Researcher: The target is a porin from Paraburkholderia xenovorans, possibly just one domain of it, and the binder is a 118-residue nanobody.

Target sequence: MQRQREYGAGVQYLFSKVKLSAMATDVRYDYLDHTSLHLDNFDVNASWFVTPTLALSTGYVYTSGRYGGYNLAPHWNMVQAGVDYFLSKRTDVYLFADYQHAHSATADVYVYSPSNSENQTVVVAGIRHKF

Starting nanobody: EVQLQASGGGLVQPGGSLRLSCAASGITGGPNAASWYRQAPGKQREVVATIISSGDAKYQDSVEGRFTISRDMAKNTVYLQMNSLKPEDTAVYFCNALVPRRGPELYWGQGTQVTVSS

Structure prediction before any mutation:
Amino acid sequence: MQRQREYGAGVQYLFSKVKLSAMATDVRYDYLDHTSLHLDNFDVNASWFVTPTLALSTGYVYTSGRYGGYNLAPHWNMVQAGVDYFLSKRTDVYLFADYQHAHSATADVYVYSPSNSENQTVVVAGIRHKF
Amino acid sequence: EVQLQASGGGLVQPGGSLRLSCAASGITGGPNAASWYRQAPGKQREVVATIISSGDAKYQDSVEGRFTISRDMAKNTVYLQMNSLKPEDTAVYFCNALVPRRGPELYWGQGTQVTVSS
């Protein structure tokens, strides 16, 4: 039987001017004939309204994968940071950065050997205006 | 909106070569992983090759040594170089990509037909 299944749970807590959140998800793609893909994700995030017009955020995402037809168990660590400044109630400017470290290993015969790793940095700046 | 466009299929003689392309749009960074799948008539879809953002690649046993998956980060494009093609490689080839969002999402492209025939 081929099916996508997703299970998740999360919590969010607003503490004064800080919002904290965490989420865990488990995703399975069972429709692959010779492989399956199993992903476990863990995401934590914090947002801080330093002033009514300035918000800072940071987050961390961990993703662990397993390809069930291959000897491949990738994982990714992602750190995020951002600043969001509101020029008005309808206009804001922002700068966000995302840094990801990718690593994969062979899971066969209970031996993990790092094969390759790679880093990716994405920086996005922009302006939003709500009409 | 993330879109994947697969191309490069066609008709080729046994022993020939083709290069498939899977171009991604609507993402700001590279995908966490990308894969090529194929589906022959009357068969279920099967994975052919996978490349991880770390650069590691894995292949189905029947294509290892003949096919090479690679990527061009500047073009956000994943390639499948297919050499020494055999009639049993005839199939519709599909790409997918695992996009790094909060909660990774898997996106599929349209198929491209590969026919290996005399």

Where is the site?

Modeller: It runs across the target's strands and a few adjoining loops, a surface mixing aromatic, aliphatic and polar side chains. Every structure and outcome here is a computed prediction, untested by experiment. Numbering is sequential along each chain, with no antibody scheme. Each design is built on, and compared with, the best so far, called the incumbent.

Researcher: Does Asn32→Ile, in the binder's CDR1, disrupt association with the target?

Modeller: Yes, association is predicted to be severely disrupted. Asn32 rests against the target's Trp76 and hydrogen-bonds to its Gln100. The variant cannot be placed reliably, so its contacts are unknown. Isoleucine's side chain cannot form that bond, which suggests this spot needs polarity despite the neighbouring aromatic ring.

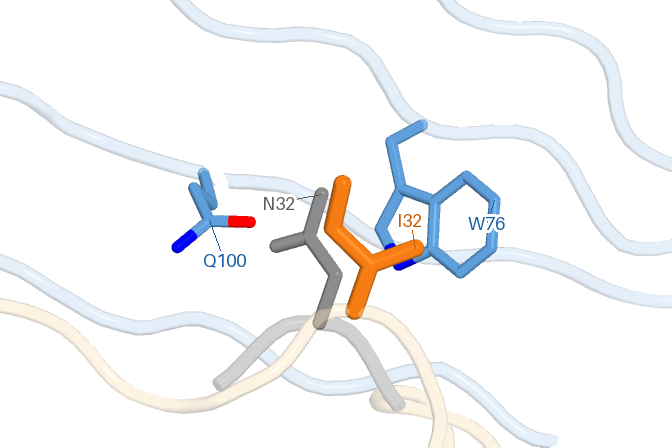
Asn32→Ile beside Trp76 and Gln100, with the old side chain gray, the new one orange and target residues blue. These views use one predicted model apiece and draw its polar contacts as dashes; the discussion ignores those that don't recur across predictions.

Researcher: Characterise the effect of Thr28→Val/Thr50→Phe/Arg102→Gln on binding.

Modeller: Unfavourable: predicted binding suffers. In the incumbent, Thr28 grazes the target's Val122, Thr50 nestles against its Tyr67 and Tyr70, and Arg102 forms a salt bridge with its Asp43. No dependable pose emerges for the variant. Crowding at position 50 or the lost charge at 102 could be responsible, but the mutations cannot be separated.

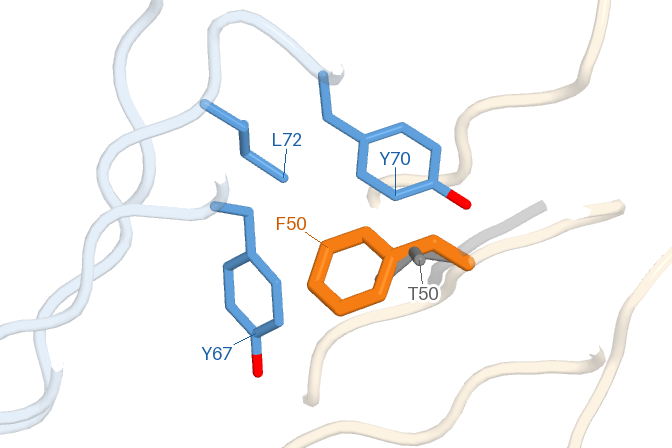
Thr50→Phe with the target's Tyr67, Tyr70 and Leu72.

Researcher: How does Thr50→Tyr alone, in CDR2, fare against the incumbent?

Modeller: It is predicted to fare worse, and its placement is uncertain. An aromatic ring might seem a natural partner for the target's Tyr67 and Tyr70, but both designs with a ring here lose ground. The space that threonine occupies is probably too small for one.

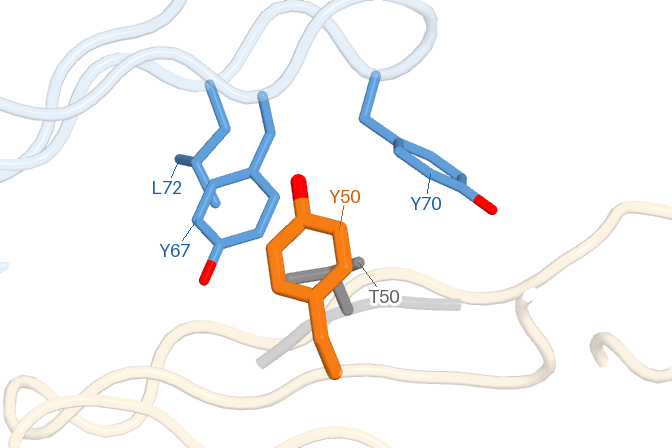
Thr50→Tyr with the target's Tyr67, Tyr70 and Leu72.

Researcher: Does Leu106→Asp, in CDR3, disrupt association?

Modeller: Yes, the prediction is a severe disruption. Leu106 lies against the target's Tyr29, and the variant has no trustworthy pose. Aspartate is shorter and charged, so it plausibly gives up that nonpolar contact while being costly to strip of water.

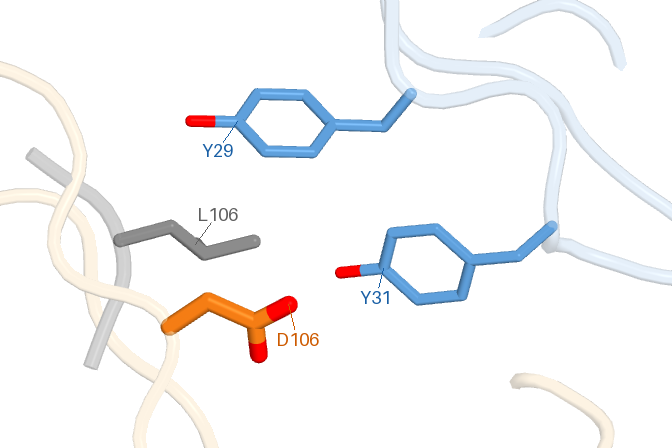
Leu106→Asp, laid onto the earlier design's pose, near the target's Tyr29 and Tyr31.

Researcher: What is the effect of Asp56→Tyr, in CDR2?

Modeller: Strongly unfavourable: modelled binding suffers badly. Asp56 hydrogen-bonds to the target's Ser104, Ser115 and Asn116. The variant's position is unresolved, but tyrosine carries its hydroxyl at the far end of a large ring and probably cannot serve such close polar partners.

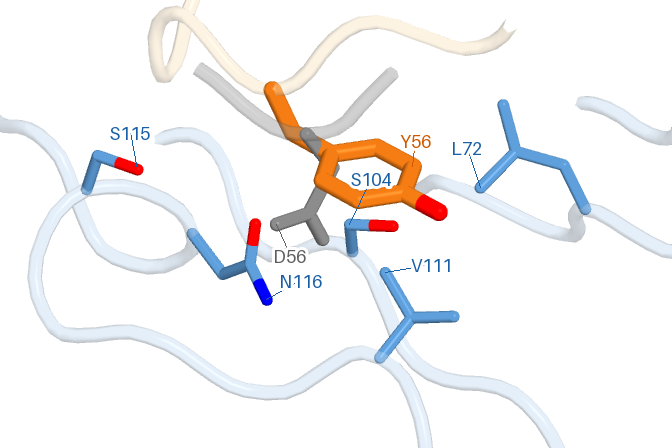
Asp56→Tyr among the target's Leu72, Ser104, Ser115 and Asn116.

Researcher: How does Ala33→Ser, in CDR1, compare with the incumbent?

Modeller: It is predicted to fare far worse. Ala33 only brushes the target's Tyr67 and Trp76, and the variant yields no reliable pose. Such light contacts do not explain so large a loss. The added hydroxyl may lack a partner or disturb the binder's own loop.

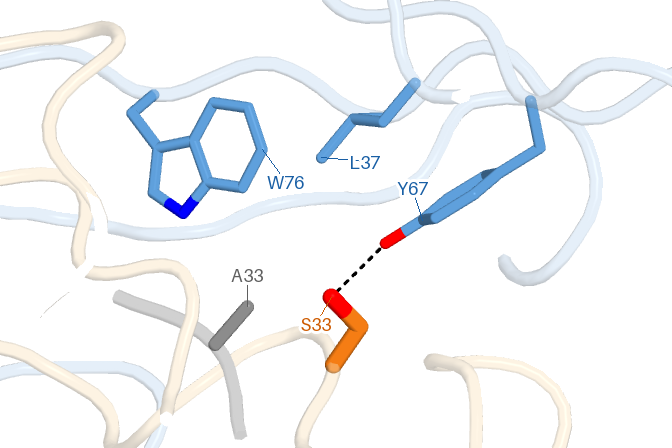
Ala33→Ser near the target's Leu37, Tyr67 and Trp76.

Researcher: Does Gly29→Phe, also in CDR1, disrupt association?

Modeller: Yes, computed association is severely disrupted. Gly29 skims the target's Gln120 and Val122, whereas the variant cannot be positioned with confidence. There may be no room for a ring, or the loop may need a backbone shape that glycine allows.

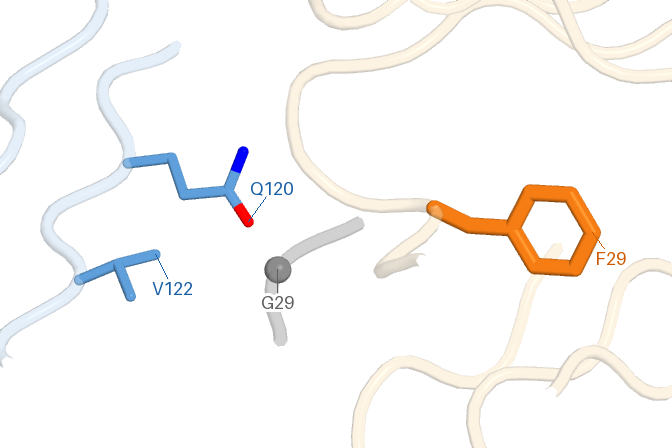
Gly29→Phe, laid onto the earlier design's pose, near the target's Gln120 and Val122.

Researcher: Characterise the effect of Ser54→Asp, in CDR2.

Modeller: Neutral: predicted binding is essentially unaltered, so the starting design remains the incumbent. Ser54 touches the target's Ala102, Asn116 and Ser117 and hydrogen-bonds to Ser104. Aspartate keeps these, reaches His103 and Glu118, and adds hydrogen bonds involving backbone at Ser104 and Asn116. Placing a negative charge near Glu118 may cancel those gains.

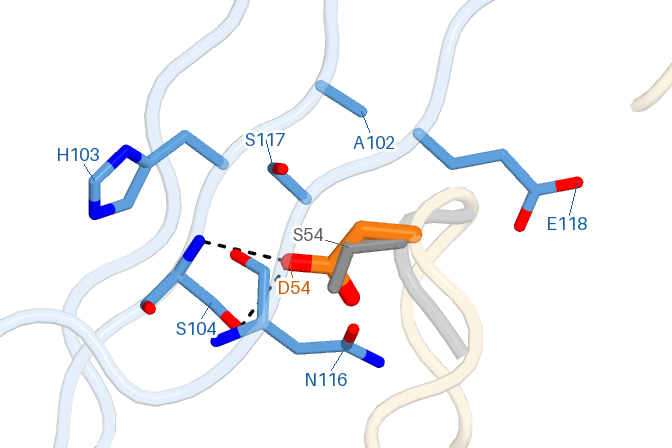
Ser54→Asp with the target's Ala102, His103, Ser104, Asn116 and Glu118.

Researcher: How does Tyr59→Arg, at the end of CDR2, fare?

Modeller: It is predicted to fare better and becomes the incumbent. Both side chains make only glancing contact with the target's Tyr70. Elsewhere, the binder's Leu98 picks up the target's Leu37, while the binder's Val47 loses the target's Thr35. These small shifts do not clearly explain the improvement.

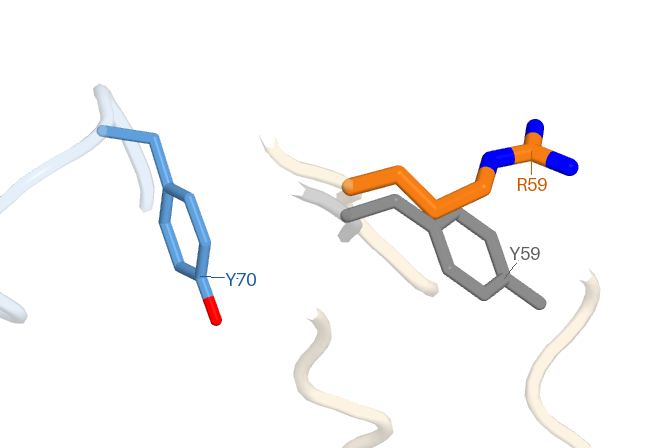
Tyr59→Arg near the target's Tyr70.

Researcher: With Arg59 in place, does Ser54→Asp disrupt association?

Modeller: Yes, association is now predicted to be disrupted. Aspartate again reaches the target's His103 and hydrogen-bonds to Ser104. Other contacts shift both ways: the binder's Ala49 gains a backbone bond to the target's Tyr70, while its Thr50 and Leu98 lose the target's Leu72 and Leu37. In neither background do aspartate's extra bonds bring a benefit, perhaps because its charge is costly to bury.

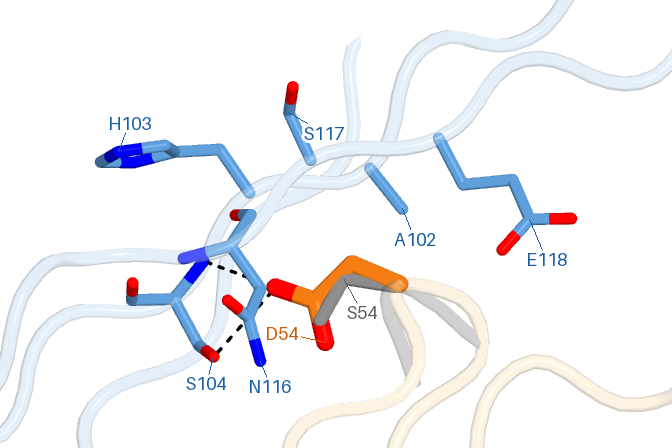
Ser54→Asp with the target's His103, Ser104, Asn116 and Ser117.

Researcher: What effect does Gly103→Arg, in CDR3, have on binding?

Modeller: A neutral one: expected binding is about the same, and the incumbent stays. Glycine has no lasting contact, while arginine forms a salt bridge with the target's Glu6 and touches Thr25. However, the binder's Thr28 and Leu98 lose the target's Val122 and Leu37, which may offset the new bridge.

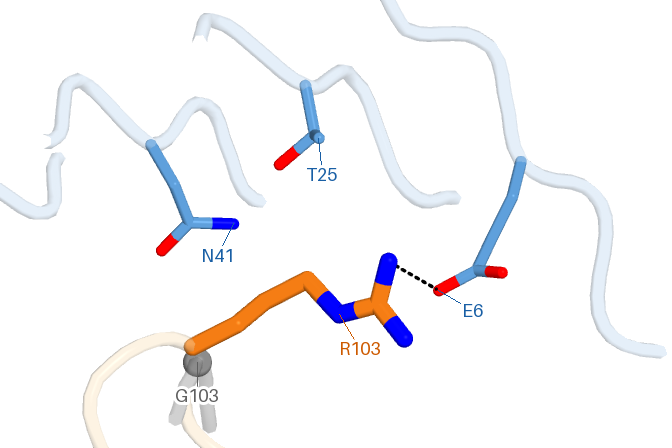
Gly103→Arg with the target's Glu6, Thr25 and Asn41.

Researcher: How does Pro100→Ile, also in CDR3, compare?

Modeller: It is predicted to fare better and is carried forward alongside Arg59. Proline hardly reaches the target's Gln100, but isoleucine settles against Thr63, Trp76 and Met78, a largely nonpolar patch suited to a branched hydrocarbon. The binder's Arg101 and Arg102 also gain backbone hydrogen bonds to the target's Gln80 and Asn41, perhaps because removing proline frees the loop. These gains seem to outweigh losses elsewhere, including the bond from the binder's Gly30 to the target's Gln120.

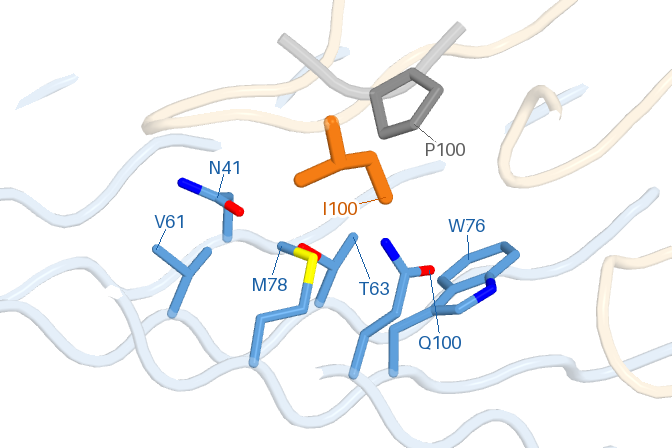
Pro100→Ile with the target's Thr63, Trp76, Met78 and Gln100.

Researcher: Does Gly30→Ser/Ser53→Asn/Leu106→Gln disrupt association?

Modeller: Yes, modelled association is disrupted. Ser30 restores the backbone bond to the target's Gln120. Asn53 keeps serine's hydrogen bond to the target's Trp76 and adds one to Gln100, and Gln106 still lies against its Tyr29. The binder's Ala33, though, loses Trp76. A more polar residue at 106 may be the cost, echoing aspartate there, but no single mutation can be blamed.

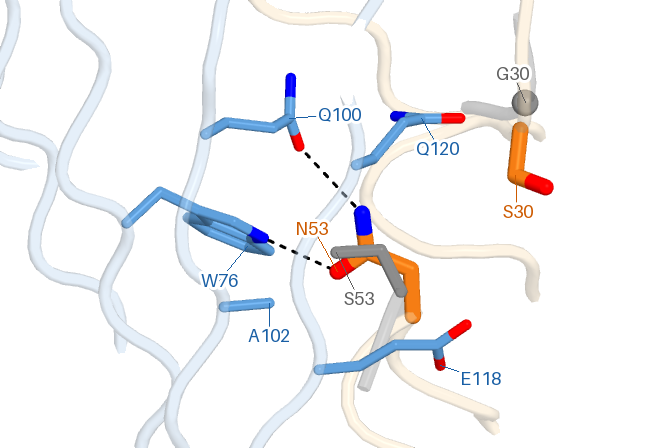
Ser53→Asn and Gly30→Ser with the target's Trp76, Gln100 and Gln120.

Researcher: Characterise the effect of Ala57→Thr, in CDR2.

Modeller: Neutral: predicted binding hardly changes, and the mutation is not kept. Alanine grazes the target's Val111, and threonine makes no persistent contact, although the binder's Asp56 now touches the target's Ser115. Position 57 appears peripheral.

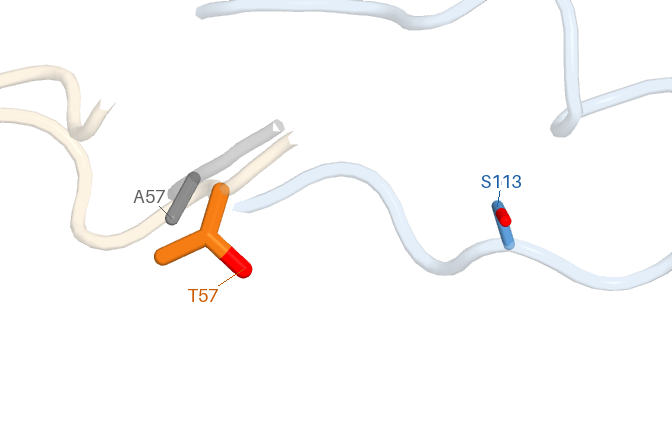
Ala57→Thr near the target's Ser113.

Researcher: How does Asp56→His/Arg101→Ile/Gly103→Arg fare against the incumbent?

Modeller: It is predicted to fare better, and all three mutations are carried forward. Aspartate's contact here is with the target's Ser104. Histidine hydrogen-bonds to both that residue's side chain and its backbone, and also touches Leu72, Ala105 and Asn116. Ile101 keeps the backbone bond to the target's Gln80, which needs no particular side chain, and Arg103 bridges to its Glu6. The binder's Gly30 and Ala49 regain backbone bonds, though its Ala33 and Thr50 lose some packing.

Histidine is smaller than tyrosine and has polar atoms within its ring, which may be why it fits. Still, the credit belongs to the set, since Arg103 alone was neutral in an earlier background and the other two are never isolated.

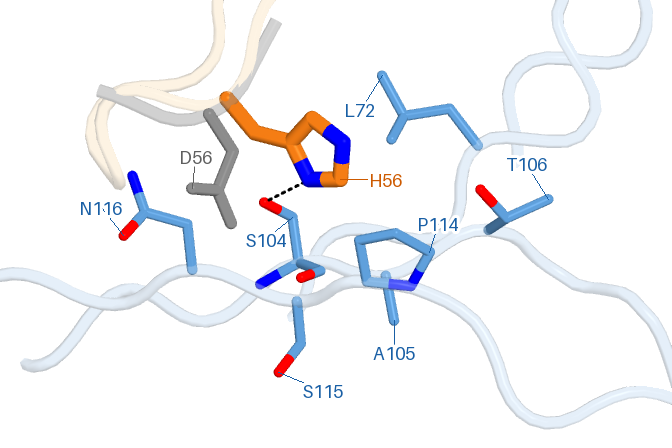
Asp56→His with the target's Leu72, Ser104, Ala105 and Asn116.

Researcher: Does Ser54→Tyr disrupt association?

Modeller: Yes, it is predicted to, so Ser54 stays. Tyrosine reaches the target's Glu118 but loses Asn116, and bonds to the backbone of Ser104 instead of its side chain. The binder's Ala57 and Arg59 gain the target's Tyr110, while its Gly30 and Ala49 lose their backbone bonds and His56 loses the target's Leu72. The bulky ring probably nudges the binder out of position.

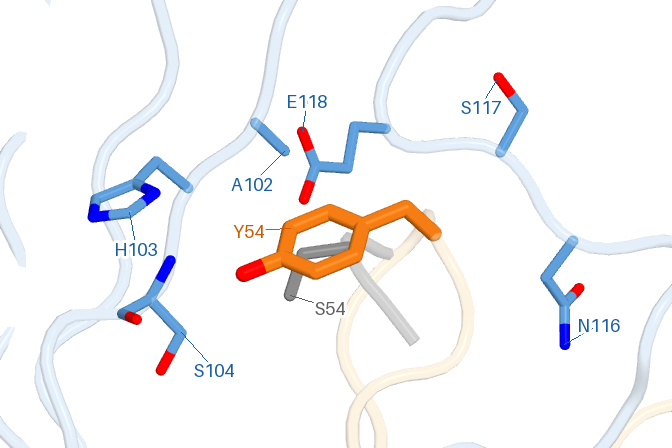
Ser54→Tyr with the target's Ala102, His103, Ser104, Ser117 and Glu118.

Researcher: Which design is best overall?

Modeller: The one carrying Asp56→His/Tyr59→Arg/Pro100→Ile/Arg101→Ile/Gly103→Arg. It is predicted to bind far better than the start, with a confidently modelled interface.

Final nanobody: EVQLQASGGGLVQPGGSLRLSCAASGITGGPNAASWYRQAPGKQREVVATIISSGHAKRQDSVEGRFTISRDMAKNTVYLQMNSLKPEDTAVYFCNALVIIRRPELYWGQGTQVTVSS

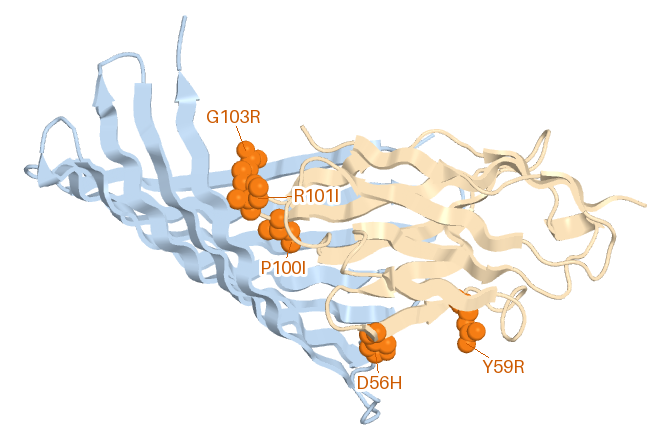
The final complex, with the target pale blue, the binder pale orange and side chains that differ from the start as orange spheres.

Researcher: What does this target want from a binder?

Modeller: The predictions favour nonpolar cover around the target's Trp76, supplied by the binder's Ile52, Leu98 and Ile100, with polar Asn32 and Ser53 hydrogen-bonding to the target's Gln100 and Trp76. They favour leucine at 106 against the target's Tyr29, and compact Thr50 beside its Tyr67 and Tyr70. Around the target's Ser104, they favour modestly sized hydrogen bonders: serine at 54 and, as part of a set, histidine at 56. The binder's Arg71, Arg102 and Arg103 pair with the target's Glu118, Asp43 and Glu6, although no bridge is shown to help by itself. Arg59 is favoured for unclear reasons.

The predictions argue against large aromatic side chains at binder positions 29, 50, 54 and 56, aspartate at 54 or 106, isoleucine at 32 and serine at 33. Extra hydrogen bonds do not reliably improve predicted binding, and the best-explained gain comes from filling a nonpolar patch with a side chain that fits.